# Redesigning a minibinder for a Lachnospiraceae lysozyme

The target is a lysozyme from unclassified Lachnospiraceae.

Target sequence: MDVQEISKPIVEKKDTSEQNPNAQKADYIRKQVSDNGVALVAKYEGCQLQAYRCPAGVWTIGYGHTQGVQPGQKLFSMEEARKLLKADLQKYADYVNEYVHNGTIQFALNQNQFDALTSFCYNCGKGNLKTLVAGRDAATVADKMLLYNKGGGKILAGLTRRREEEQKLFLS

Starting binder sequence: GEEEEAEEELEEILEDLIDLRLPDYPDKEELKEQMKEQLRQMTKDQKEFFFFRMIRHYEDKGQIDEEDMERFFSRIAPILNQ

A model of the two together, with the target as the first chain:
């Protein structure tokens, strides 16, 4: 007497971004860093209105802008420097957009969360952003964000304050 | 005093990092003086982020290894975490 083959239910473990179907991925509206995100980064970055050389010998101005900077170049105001920073931050904001679009970030981002992750990415890098966000819910991201406070294995007090401020923004 | 000694140590660390990156750079001494002047104008937090970014940049370029990063941050952290 043969045991009937029971059709196994196909149980596919779904990405937690299941609520973001292909149409939503194609229709995902990319965000830009807001002035709140720019202000957070600017708080921790030095600003120079006169062109200077960074340690790699590269001409730099404002909050670390390098593209097209000439010796002797000047910015006329902190506002001009902040506009350059906002433009430079969009590259890092686009890494956050990429991770939402490709499903690495599995929850919808509000603007504050987006700005916080952009700031994190700017300081800690794209690779650390991926490690932070991949496959995690928002609460876990906020909690794990605080662990990225070290250089060469040493806790740095300024990094700790920076991560706490990013977490505060993320949760606000 | 203590602040002057801490500032001199940070400037020495900066010079060591520039020497590591740019051993034969023709205007290296001018760069060192310009960077030390920038460093003197920074707050403690700005100094920390300056060194953090510089060392991360060297790491990304393969110009510093994990052991050297640990050595540099072991010198930096006690000064800037106070």

All structures and binding effects described here are computed, and none has been measured.

## 1. D27N and E48R

The predicted outcome of D27N with E48R is a large loss of target engagement. Binder Asp27, in a loop, only grazes target Arg53, whereas Glu48, on helix 3, hydrogen-bonds to the backbone of target Gly158 and Leu159. Arginine cannot accept such bonds, which may contribute, but the variant cannot be placed reliably on the target.

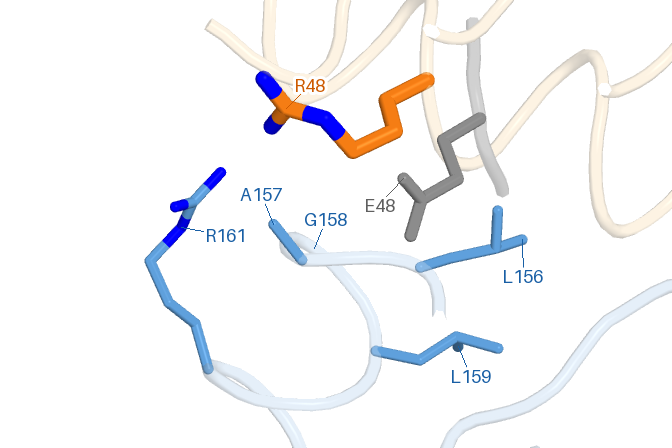
E48R, with the old side chain gray, the new one orange, and target Leu156, Gly158, Leu159 and Arg161 blue. These views use one predicted model apiece and draw its polar contacts as dashes; a bond that most other predictions lack is treated as absent in the text.

## 2. E48K and R53I

E48K with R53I is likely a major setback. Both lie on helix 3, where lysine reverses a negative charge and isoleucine cannot replace binder Arg53's salt bridge to target Glu45. Either could be responsible, and the new contacts are too uncertain to interpret.

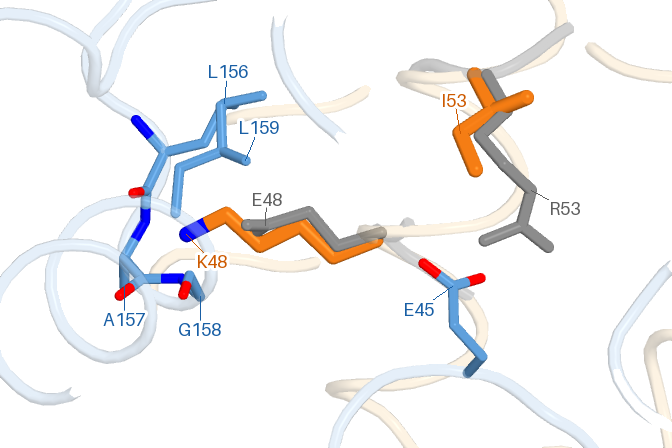
E48K and R53I, overlaid on the earlier design's pose, near target Glu45, Gly158 and Leu159.

## 3. Q38V

Q38V is expected to leave binding about as it is. On helix 2, valine keeps glutamine's contact with target Tyr52 and adds target Gln48. The extra packing brings no evident benefit, and the starting design remains the incumbent.

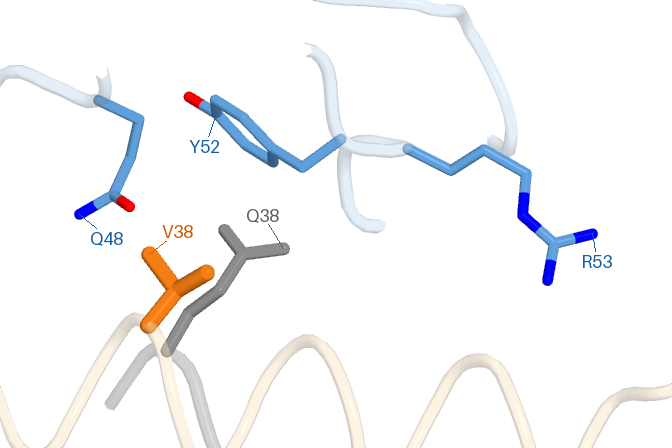
Q38V beside target Gln48, Tyr52 and Arg53.

## 4. F73Y and A77M

Within the binder, F73Y with A77M sharply decreases predicted affinity. On helix 4, tyrosine retains phenylalanine's contacts with target Gly151, Gly152, Lys154 and Leu156. Methionine presses against the last two, which alanine only brushes. The added hydroxyl or bulk may fit poorly, but the contacts do not explain the loss.

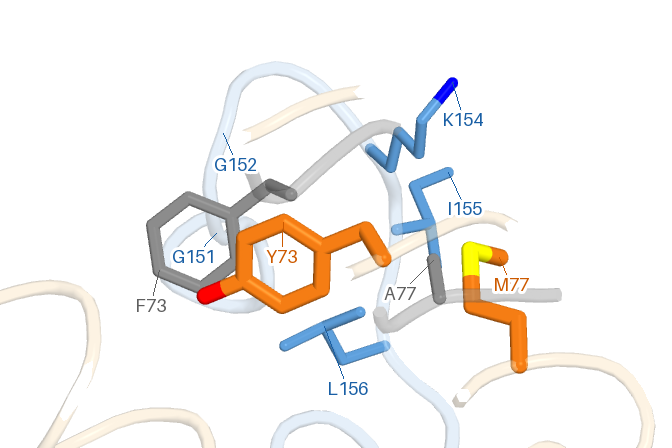
F73Y and A77M against target Gly151, Gly152, Lys154 and Leu156.

## 5. F52A and R56D

Compared with the incumbent, the binder carrying F52A and R56D shows a large loss of modelled affinity. On helix 3, Phe52 rests against target Asn123, Gly151 and Leu159, while Arg56 in the following loop hydrogen-bonds to the backbone of target Cys124. Neither replacement holds a lasting contact, so either loss could matter.

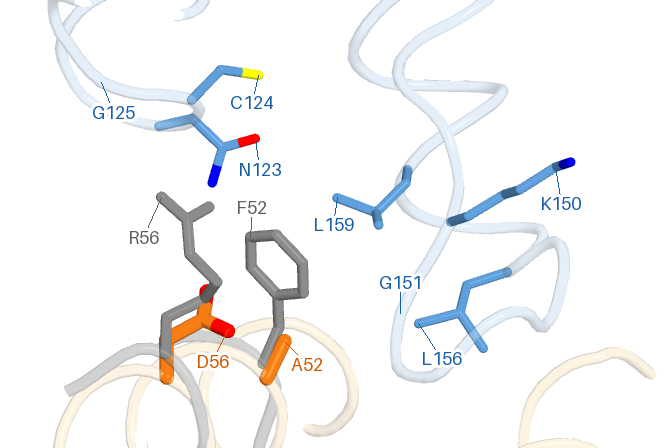
F52A and R56D near target Asn123, Cys124, Gly151 and Leu159.

## 6. M35N and M54Y

The computed outcome of M35N with M54Y is improved engagement. On helix 2, Met35 packs against target Cys54 and Pro55; asparagine keeps the proline contact and hydrogen-bonds to the backbone of target Arg53. On helix 3, Tyr54 covers target Cys54 and Pro55, where methionine reaches only the proline. Binder Leu14 and Ile18 also meet that proline. The new bond and the broader packing may both help, and the pair is carried forward.

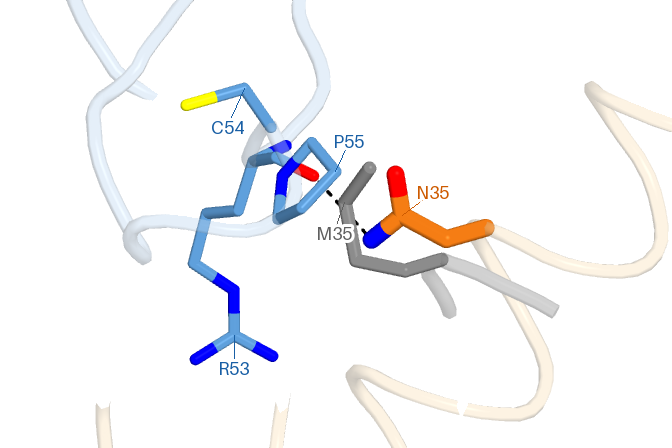
M35N beside target Arg53, Cys54 and Pro55.

## 7. F73I

F73I is likely a setback. Isoleucine still touches target Gly151, Gly152 and Leu156 but loses Lys154, and binder Asn81 stops packing against target Ala157. A flat ring probably covers this glycine-rich loop better than a shorter, branched side chain.

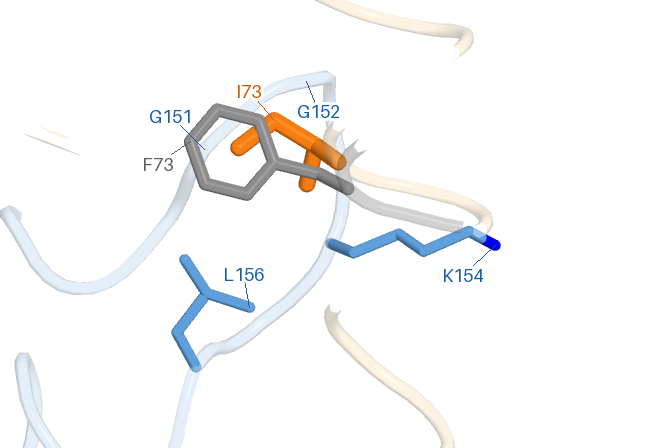
F73I against target Gly151, Gly152, Lys154 and Leu156.

## 8. E48S and Y58N

E48S with Y58N is expected to leave binding essentially unchanged. Serine gives up binder Glu48's packing and hydrogen bonds, and asparagine gives up those between binder loop residue Tyr58 and target Ala56. Binder Phe52 regains target Gly151, though that hardly explains the tolerance. Glu48's bonds thus appear dispensable here, suggesting that any harm from arginine or lysine involves charge or bulk. The incumbent stays.

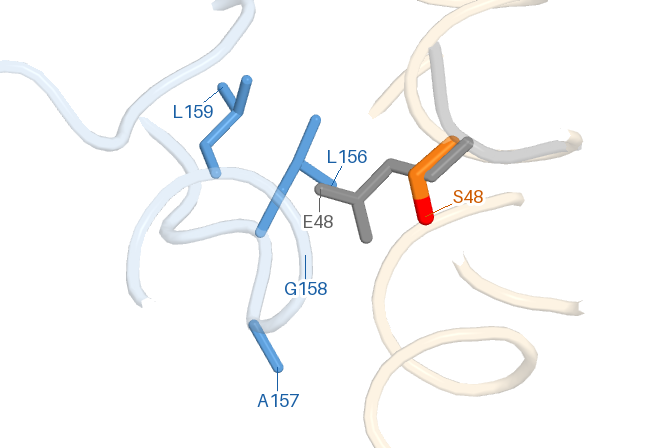
E48S near target Leu156, Ala157, Gly158 and Leu159.

## 9. F52I

Within the binder, F52I increases predicted affinity. In the incumbent, Phe52 packs only against target Leu159, whereas isoleucine reaches Leu156 too. A branched aliphatic side chain plausibly nests better between these leucines. The substitution is kept.

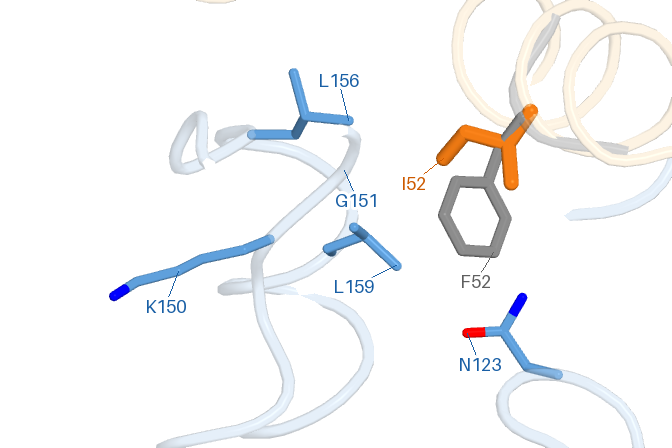
F52I among target Asn123, Gly151, Leu156 and Leu159.

## 10. D45V and E48I

Relative to the incumbent, the variant with D45V and E48I shows a loss of computed affinity. On helix 3, Val45 still touches target Tyr44 but lacks aspartate's salt bridge to target Arg161. Binder Ile48 retains only packing against target Gly158. Since serine is tolerated at position 48, the missing bridge or an ill-suited isoleucine may be the cause.

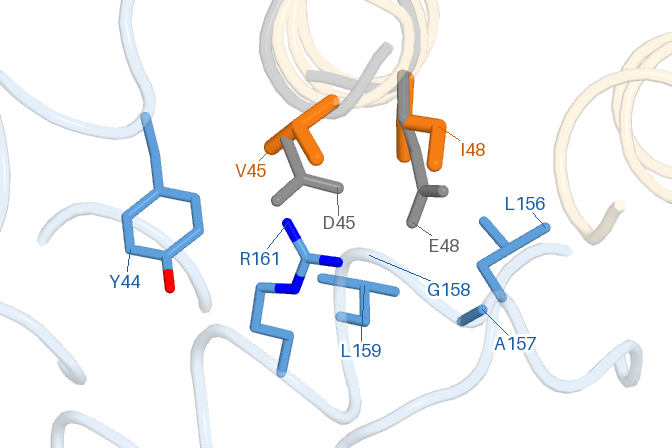
E48I and D45V near target Tyr44, Gly158 and Arg161.

## 11. E30D and Q38K

The predicted outcome of E30D with Q38K is no appreciable change. On helix 2, the shorter Asp30 loses glutamate's salt bridge to target Arg53, while Lys38 lies against target Gln48 and Tyr52 just as glutamine does. That bridge may contribute little. Neither substitution is kept.

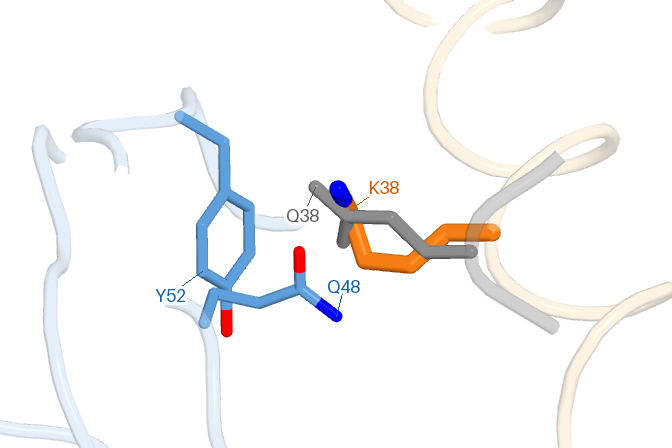
Q38K beside target Gln48 and Tyr52.

## 12. E2K and Q38V

E2K with Q38V is likely an improvement. Position 2, on helix 1, makes no stable target contact before or after. Valine preserves the packing against target Gln48 and Tyr52, while binder Asn35 gains target Tyr52 and Cys54, and binder Gln41 hydrogen-bonds to target Gln48. Q38V alone is neutral in variant 3, so the gain may reflect its changed surroundings, the charge reversal at position 2, or both. Both substitutions enter the incumbent.

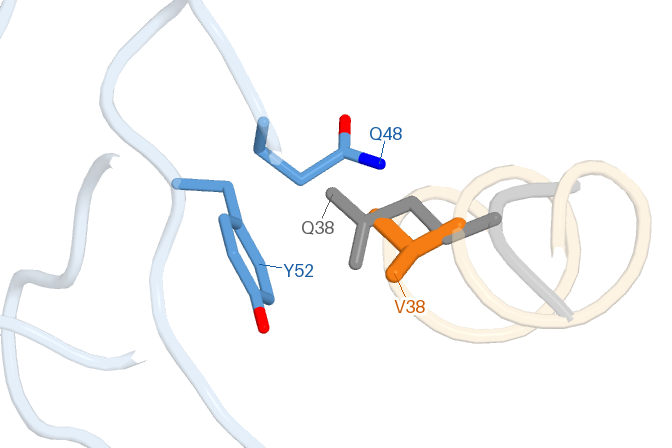
Q38V against target Gln48 and Tyr52.

## 13. V38I

V38I is expected to make little difference to binding. Isoleucine likewise touches target Gln48 and Tyr52, although binder Asn35 loses that tyrosine. The extra carbon seems tolerated without being useful, and valine stays.

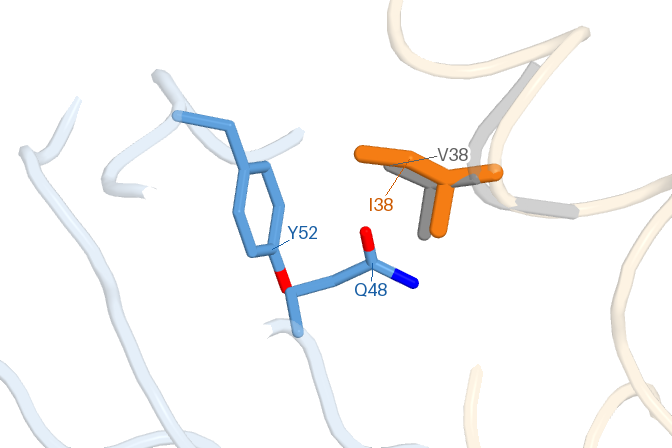
V38I against target Gln48 and Tyr52.

## 14. I18L

Within the binder, I18L decreases modelled affinity. Either isomer reaches target Pro55 from helix 1, but binder Leu14, Leu22 and Tyr25 lose target Pro55, Ala56 and Gly57, respectively. Moving the branch point apparently unsettles neighbouring packing, which new contacts from binder His57 and Tyr58 do not offset.

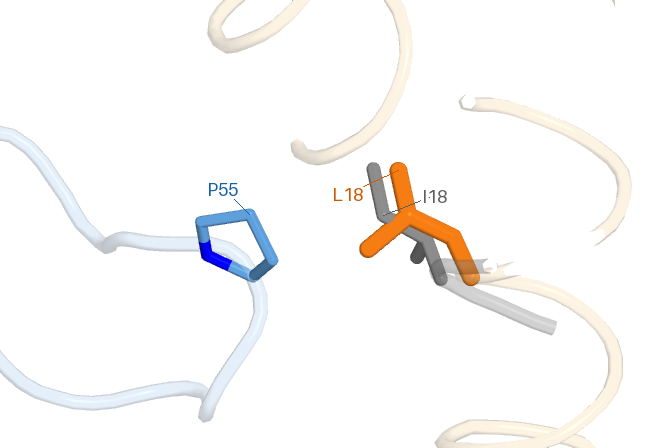
I18L beside target Pro55.

## 15. L22Y

Against the incumbent, the binder carrying L22Y shows a loss of predicted affinity. Binder loop residue Leu22 covers target Ala56 and Gly57; tyrosine keeps only the alanine, adding a hydrogen bond to its backbone. Binder Asp27 and Tyr58 gain polar contacts, but binder Tyr25 loses target Gly57, and Tyr58 loses target Cys54 and Val58. The lost packing may outweigh the added bonds.

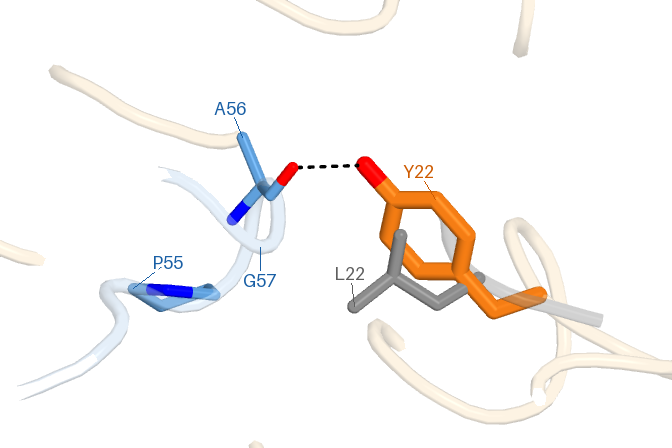
L22Y near target Pro55, Ala56 and Gly57.

## 16. E30D and K44R

The computed outcome of E30D with K44R is roughly unchanged engagement. These positions, on helices 2 and 3, make no persistent target contact in either design, and both keep their charge. Binder Arg56 gains a contact with target Ile6 to no evident effect, and the incumbent stands.

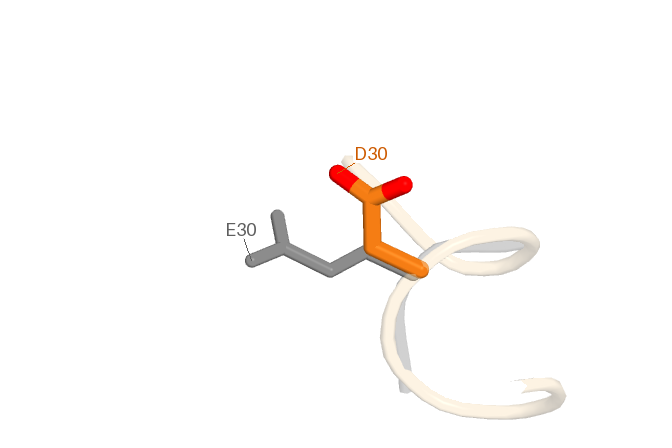
E30D, with no target residue close enough to be drawn.

## 17. F49L

F49L is likely a setback. From helix 3, Phe49 spans target Tyr44, Asn123, Gly158, Leu159 and Arg162, whereas leucine meets only target Tyr44 and Glu45. The smaller side chain probably leaves this pocket underfilled, so phenylalanine stays.

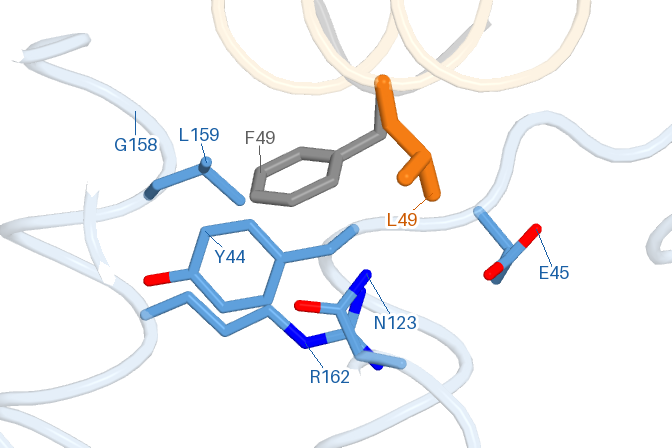
F49L among target Tyr44, Glu45, Asn123, Gly158, Leu159 and Arg162.

## What the predictions favor

The best design is variant 12, which carries E2K, M35N, Q38V, F52I and M54Y. Its interface is confidently modelled, and it is predicted to bind far better than the start.

Final binder sequence: GKEEEAEEELEEILEDLIDLRLPDYPDKEELKEQNKEVLRQMTKDQKEFFFIRYIRHYEDKGQIDEEDMERFFSRIAPILNQ

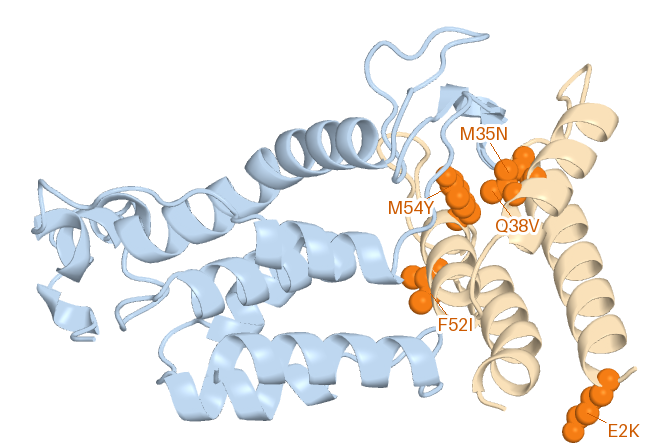
The final complex, with the target pale blue, the binder pale orange and the substituted side chains as orange spheres.

The predictions favor hydrophobic side chains matched in shape to each site: phenylalanine at binder position 49 for the pocket beside target Tyr44, isoleucine at 52 for target Leu156 and Leu159, and phenylalanine at 73 over target Gly151 and Gly152. Around the target stretch from Tyr52 to Gly57, they favor binder Ile18 and Leu22, along with Asn35 and Tyr54, which are tested only together. Binder position 38 accepts several side chains, with valine favored alongside Lys2.

The salt bridges from binder Asp45 to target Arg161 and from binder Arg53 to target Glu45 seem worth preserving, as does binder Arg56's bond to the target backbone. Positive charge at binder position 48, alanine at 52, and Tyr73 with Met77 seem best avoided, although all these inferences rest on paired substitutions. The single substitutions give the clearest warning: avoid replacing the rings at 49 and 73 with smaller aliphatic groups, or disturbing the packing around target Pro55 to Gly57, even for an extra hydrogen bond.